The site on large ribosomal subunit protein uL23 from Bacilli posed a mixed chemical problem: acidic and basic side chains lay close together, interspersed with hydrophobic ones, across helices, strands and loops. A binder had to cover the nonpolar surface while accommodating both kinds of charge. The binder here was a nanobody, numbered sequentially along its chain. All structures and binding effects came from computation, and none was measured.

Target sequence: MDARDIILRPVITEQTMGDLDDKRYTFEVDVRATKPQIKRAVEEIFDVQVEKINTANVRGKLKRQGRFVGYTKKSKKAIVKLSAASKDIQLFNEN

Starting nanobody: QVQLQESGGGLVQPGGSLRLSCAASGTIEDFFNMGWYRQAPGKERELVASIIGESYIDYAESVEGRFTISRDNVKNTLYLQMNSLKPEDTAMYYCRDNWTDSWGQGTQVTVSS

Predicted starting complex, target first:
Amino acid sequence: MDARDIILRPVITEQTMGDLDDKRYTFEVDVRATKPQIKRAVEEIFDVQVEKINTANVRGKLKRQGRFVGYTKKSKKAIVKLSAASKDIQLFNEN
Amino acid sequence: QVQLQESGGGLVQPGGSLRLSCAASGTIEDFFNMGWYRQAPGKERELVASIIGESYIDYAESVEGRFTISRDNVKNTLYLQMNSLKPEDTAMYYCRDNWTDSWGQGTQVTVSS
């Protein structure tokens, strides 16, 4: 499974912005990705050293479109802790 | 919701160059994991180039060394610089946002002598 299929986007919230001080980064990842796969993908994409990964599955949300009701796609989040010696991940380009 | 619009396609001679652009509109929270794909008549759509974050770039073997993917975060625009074009590069070219699985309508590139 290619890294581009594993690491889908960064998750940026008030909570996750606070985690950056502790070298923790949260990404949405493919639901089929394992912790070793996520670790390799993050290290390859960002050229960093990963110390630890935690994952959590996220249920799809209920959505309405006219008379039809359905759930959005399930997702998986990965909380990636970088080693102290690692450089930081640059998540956004400057304006 | 993300809307993608490709431009820059056209008719060009073998050995020529084109630069494709993909402009994003609507609410763009993240221009993080993007790619260019192409589909020639009678063939499956194939990946041409991808970019993740700032500098993680991958190319299909058939275009490596000739094509360059880039983006301008100020303009929210993805580019594909296509040099040394060959007849086999003739295809409809699509921009994709991998996170939302959103596709543009495509721009035609035709390489003909």

In the starting model, the binder's Phe32 lay against the target's Arg9, Pro10 and Phe46. Its Asn33, Ile52, Asp58 and Asn98 gathered around target Arg4, while its Tyr56 met Glu44 and Ile45 and its Trp99 met Leu8, Arg9 and Glu28. Each variant was made from, and compared with, the best design so far, called the template.

Per the model, F32Y probably lowered affinity for the target by a large margin. The CDR1 phenylalanine had rested on target Arg9, Pro10 and Phe46, whereas the tyrosine variant could not be placed with confidence. The added hydroxyl may have been hard to accommodate in this largely nonpolar contact.

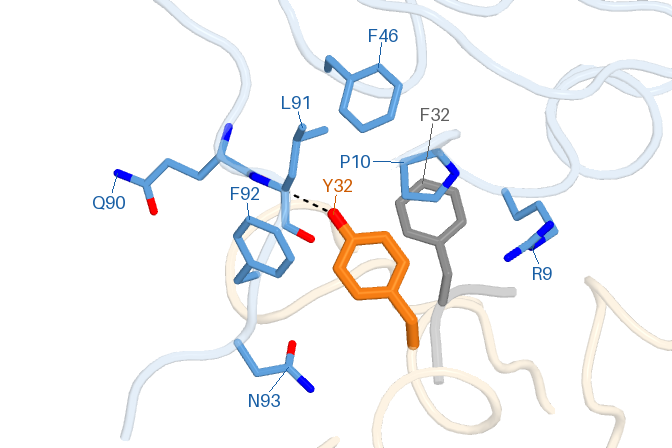
F32Y with the old side chain in gray, the new one in orange and target residues, including Arg9, Pro10 and Phe46, in blue. Each close-up shows one of several predicted models, with close polar atoms joined by dashes; the discussion ignores those that don't recur across predictions.

Predicted binding after F32Q/Y56H was far worse than that of the template. Glutamine replaced the ring at binder position 32, and histidine replaced the CDR2 tyrosine that had hydrogen-bonded to target Glu44 and touched Ile45. No reliable complex emerged, and the two effects could not be separated.

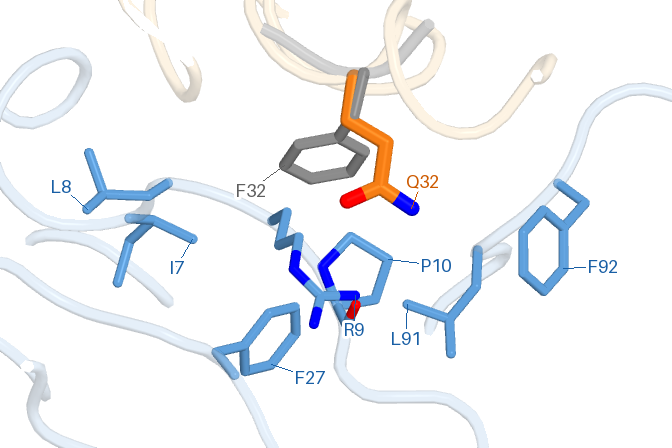
F32Q, with the variant laid onto the template's pose, near target Arg9, Pro10 and Phe27.

The computed outcome for N98R, relative to the template, was a gain. In CDR3, asparagine had hydrogen-bonded to the backbone of target Arg4. Arginine instead lay along Arg4 and Asp5 and formed a salt bridge with Asp5, which plausibly outweighed the nearby positive charge of Arg4. The binder's Tyr56 also traded its contacts with Glu44 for one with Arg4. N98R was carried forward.

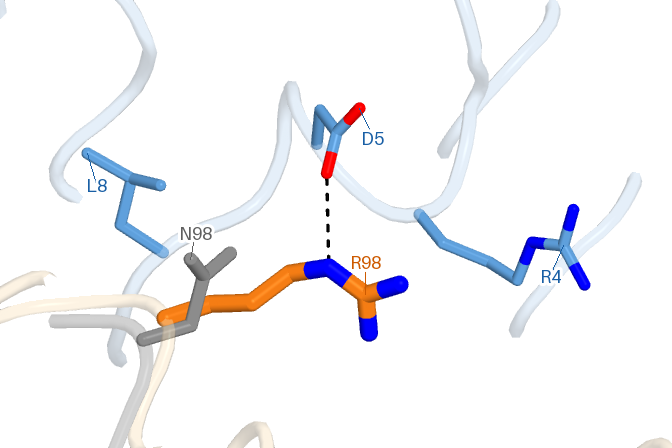
N98R beside target Arg4, Asp5 and Leu8.

Following N33G, the target was expected to be bound far more weakly than by the template. The CDR1 asparagine had hydrogen-bonded to the backbone of target Arg4 and Ile7, and with glycine the model found no convincing arrangement. Losing these bonds, perhaps along with some loop rigidity, was the likely cause.

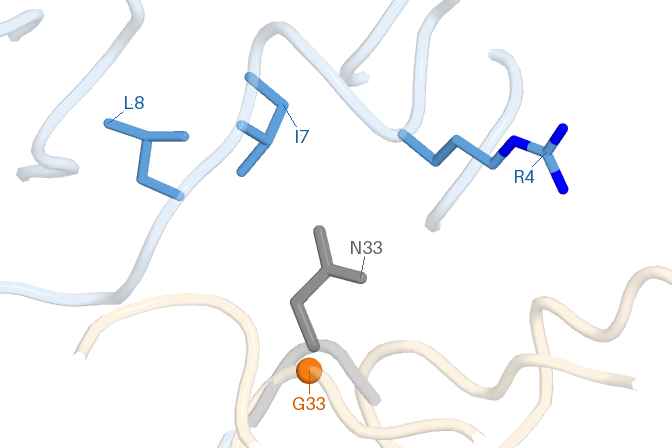
N33G beside target Arg4, Ile7 and Leu8.

According to the model, E29S/E54A probably boosted affinity. In the template, CDR1 Glu29 had formed a salt bridge with target Arg9, while serine made no lasting contact. In CDR2, Glu54 had touched target Gln90, Phe92 and Asn93 and hydrogen-bonded to the Asn93 backbone. Alanine still touched all three, but now bonded backbone to backbone with Gln90 and Leu91. The binder's Asp30 also reached Phe92, and its Phe32 reached Leu91. A smaller side chain may have let this target loop settle closer, though neither substitution was tested alone. Both entered the template.

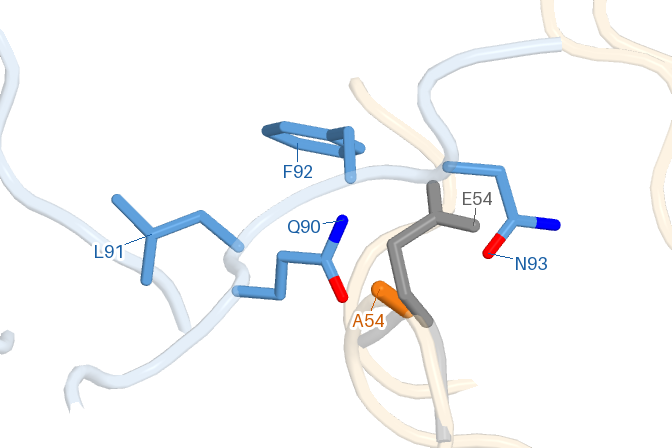
E54A against target Gln90, Leu91, Phe92 and Asn93.

Modelled binding after D30G was worse than that of the template. The binder's Asp30, in CDR1, had leaned on target Phe92. Glycine lost that contact, and the backbone hydrogen bond between binder Ala54 and target Leu91 also disappeared, suggesting that the aspartate helped hold the target loop in place.

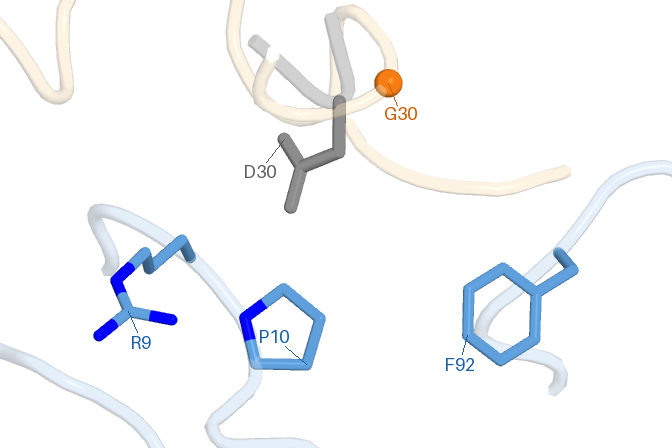
D30G near target Arg9, Pro10 and Phe92.

For I28T/R98N, the predicted result against the template was a loss. Neither isoleucine nor threonine at CDR1 position 28 made steady contact with the target. Restoring Asn98 recovered the hydrogen bond to the target's Arg4 backbone, but gave up the Asp5 salt bridge and the contact between binder Tyr56 and Arg4. This agreed with the earlier result for N98R, although an indirect effect of I28T could not be excluded.

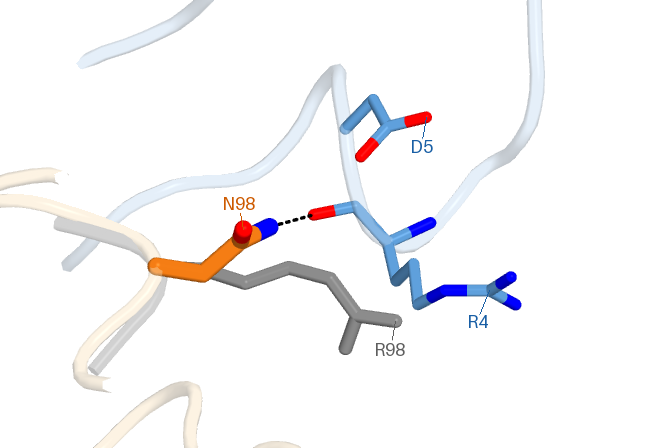
R98N beside target Arg4 and Asp5.

With F32Q/W99I, the target was predicted to be held far less well than by the template. The binder's Phe32 had by now been touching target Leu91 and Phe92 as well as its original partners. Trp99, in CDR3, had covered Leu8 and Arg9 and hydrogen-bonded to Glu28, a bond that an isoleucine side chain cannot make. With both rings gone, the binder's placement was uncertain, and the blame could not be divided.

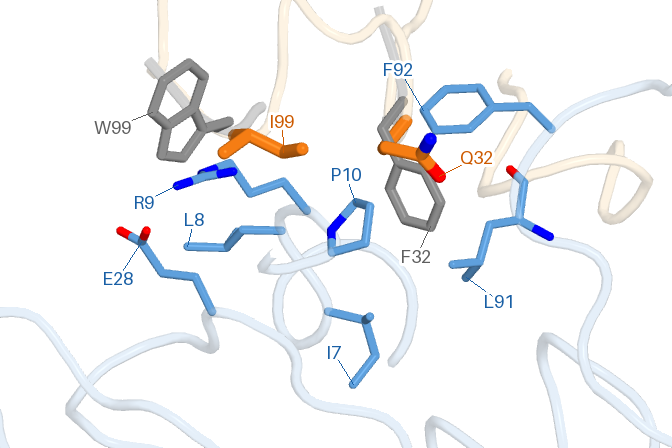
F32Q/W99I, with the variant laid onto the template's pose, near target Leu8, Arg9, Pro10 and Glu28.

The model indicated that S50R/T100S probably raised affinity. Ser50, in CDR2, had only grazed target Arg4. Arginine lay against it and, despite their like charges, formed salt bridges with Asp2 and Asp5. The binder's Asp58 lost its salt bridge to Arg4, and its Arg98 left Arg4 to engage Leu8, the Asp5 backbone and the target's Asp30. CDR3 position 100 had no steady contact with either side chain. Fuller pairing of the target's acidic groups was therefore the likelier explanation, though S50R was not isolated. Both substitutions were kept.

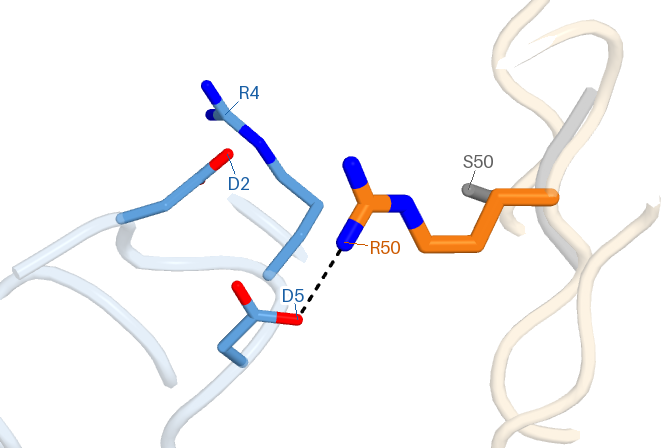
S50R among target Asp2, Arg4 and Asp5.

Computed binding after F32Y/Y56D fell far below that of the template. This time Tyr32 retained the phenylalanine's contacts and added a hydrogen bond to the backbone of target Leu91. Asp56 still touched target Arg4 and Ile45 and gained a salt bridge with Arg4. Elsewhere, binder Ala54 lost its contact with Gln90 and its bond to Leu91, and binder Arg96 lost a salt bridge with Asp5. The new polar bonds apparently did not compensate, but the contacts alone did not explain so large a drop.

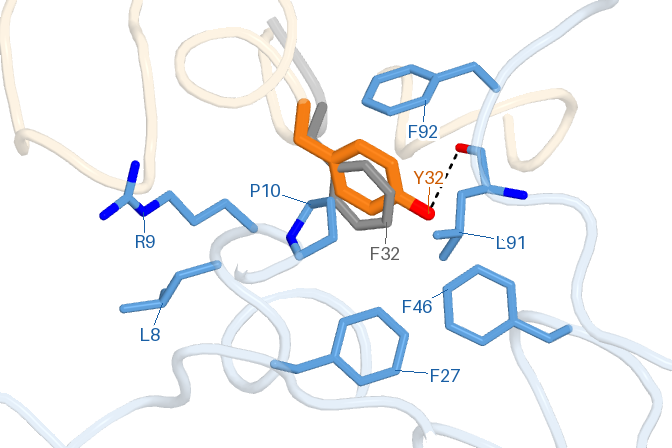
F32Y among target Arg9, Pro10, Phe46, Leu91 and Phe92.

The modelled outcome for D30Y/N33R, compared with the template, was a large loss. Two short CDR1 side chains, one touching target Phe92 and the other bonded to the backbone of Arg4 and Ile7, were replaced by bulky ones, and no dependable binding mode remained. Arginine may have been unable to reproduce the asparagine's close-range bonds, but the tyrosine could also have contributed.

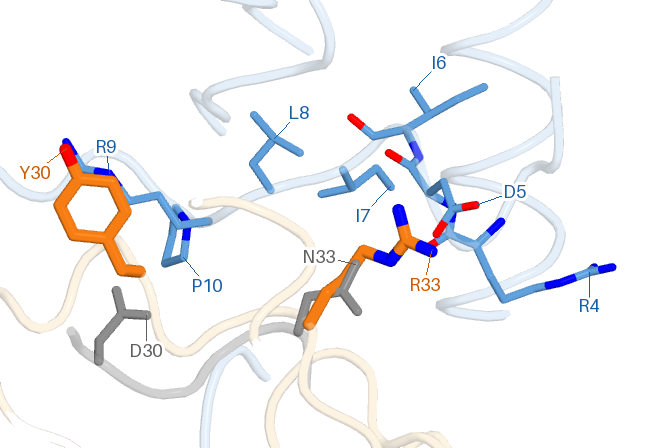
D30Y/N33R, with the variant laid onto the template's pose, near target Arg4, Ile7 and Arg9.

Following D30Y/F32K, the target was expected to be bound much more poorly than by the template. The model could not settle on a complex. Besides replacing the aspartate next to target Phe92, the pair put a positive charge where a ring had met Arg9 and several hydrophobic residues, which was probably a poor match. Neither effect was isolated.

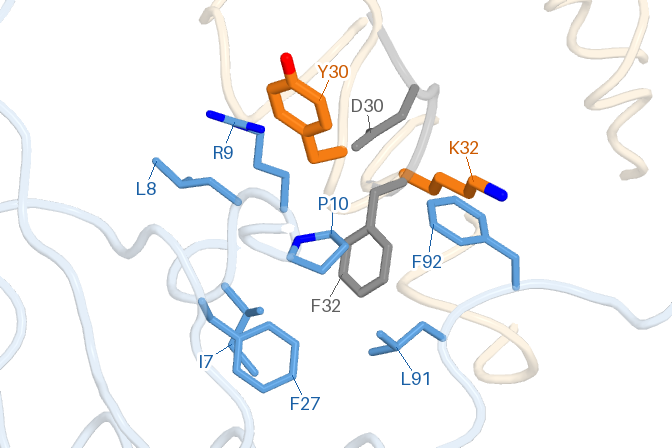
D30Y/F32K, with the variant laid onto the template's pose, near target Arg9, Pro10, Leu91 and Phe92.

Per the model, Y56V/R96N probably reduced affinity sharply. Valine kept the tyrosine's contact with target Ile45 and reached Phe46, but no longer touched Arg4. In CDR3, Asn96 made no steady contact where arginine had paired with target Asp5, and binder Arg50 lost its bridge to Asp2. New contacts from binder Ile52 to Phe46, Ala54 to the Gln90 backbone and Asp58 to Arg4 seemingly did not make up for this. Either substitution could have driven the decline.

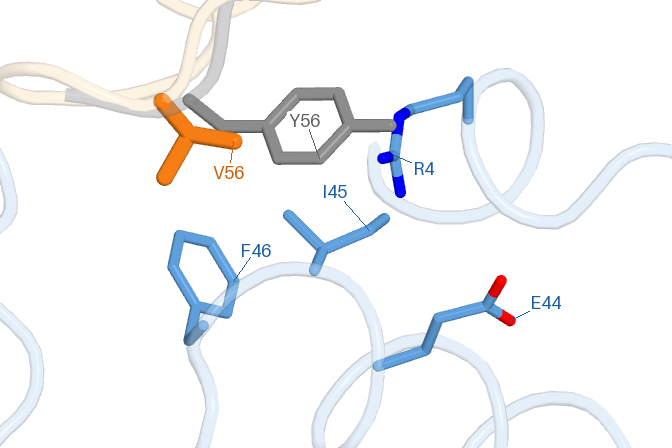
Y56V beside target Arg4, Glu44, Ile45 and Phe46.

Predicted binding after F32I was much weaker than that of the template, and the variant had no well-defined position on the target. Since isoleucine is also nonpolar, the result suggested that the contact with target Arg9, Pro10, Phe46, Leu91 and Phe92 depended on the flat shape and reach of phenylalanine as well as its hydrophobicity.

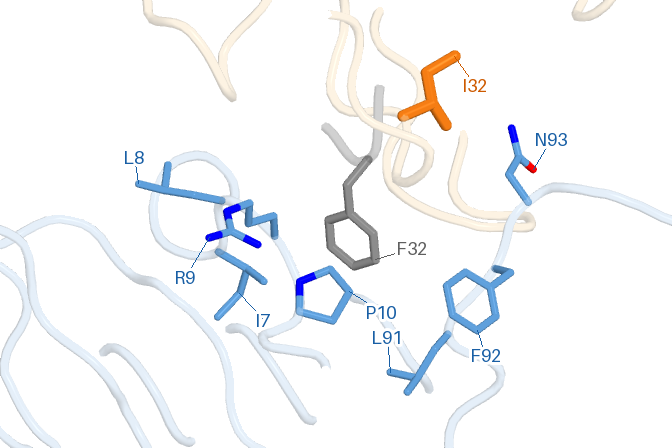
F32I near target Arg9, Pro10, Leu91 and Phe92.

The computed result for F32R, set against the template, was a heavy loss. The ring's contacts gave way to an unreliable model of the complex. Arginine has a planar end, but its charge was presumably unwelcome beside target Arg9 and the surrounding nonpolar side chains.

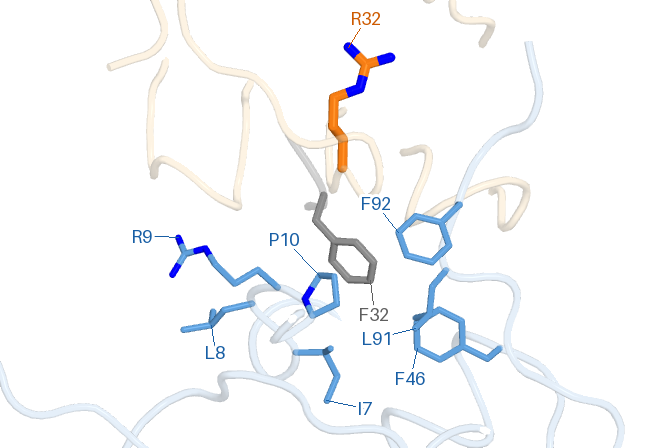
F32R near target Arg9, Pro10, Phe46 and Leu91.

After R98Y, the target was predicted to be bound about as well as by the template. Arginine had formed salt bridges with the target's Asp5 and Asp30, bonded to the Asp5 backbone and touched Leu8, while lying near the target's Arg32. Tyrosine only brushed Asp5 and Leu8, and the bridges from binder Arg50 to Asp2 and Arg96 to Asp5 also went. Relief of repulsion from Arg32 may have offset these losses, together with a restored bridge from binder Asp58 to Arg4 and new bonds from Ala54 and framework Asn73 to the backbone of target Gln90 and Asn93, respectively. The template kept Arg98.

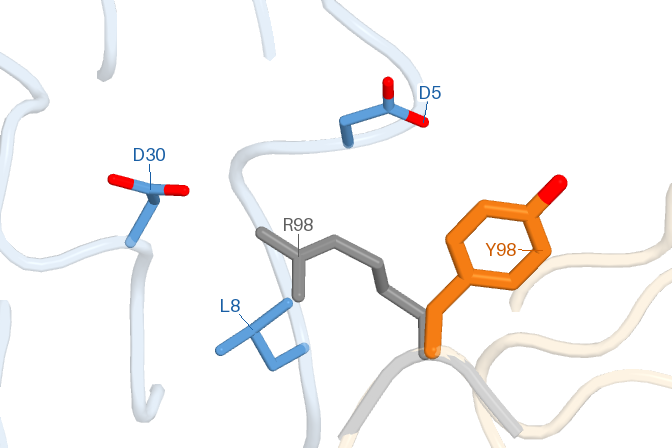
R98Y beside target Asp5, Leu8 and Asp30.

The best design overall carried E29S/S50R/E54A/N98R/T100S. Its interface was modelled with confidence, and its predicted binding was far better than that of the starting nanobody.

Final nanobody: QVQLQESGGGLVQPGGSLRLSCAASGTISDFFNMGWYRQAPGKERELVARIIGASYIDYAESVEGRFTISRDNVKNTLYLQMNSLKPEDTAMYYCRDRWSDSWGQGTQVTVSS

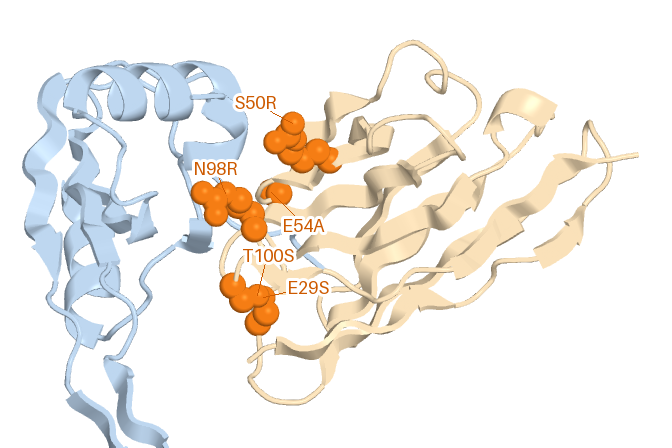
The final complex, with the target in pale blue, the binder in pale orange and side chains that differ from the start as orange spheres.

Taken together, the predictions favored phenylalanine at binder position 32, set among target Arg9, Pro10, Phe46, Leu91 and Phe92, and asparagine at 33, bonded to the backbone of Arg4 and Ile7. They favored arginines at binder positions 50 and 96 facing the acidic patch of target Asp2 and Asp5, although each was tested only in a pair. At binder position 98, arginine was preferred to asparagine, but tyrosine did about as well once Arg50 was present. Along the target loop from Gln90 to Asn93, the best design had a small residue at 54, allowing backbone pairing, and kept its own Asp30 against Phe92. Its Tyr56 and Trp99 provided aromatic cover for target Ile45 and Leu8, with the caveat that they too were replaced only in pairs.

The predictions argued against every replacement tried for binder Phe32, even tyrosine, against glycine at 30 or 33, and probably against bulky side chains at those two positions. They also cautioned against judging a substitution by salt bridges alone, since one variant improved while losing a bridge to target Arg9 and another declined steeply while gaining one to Arg4.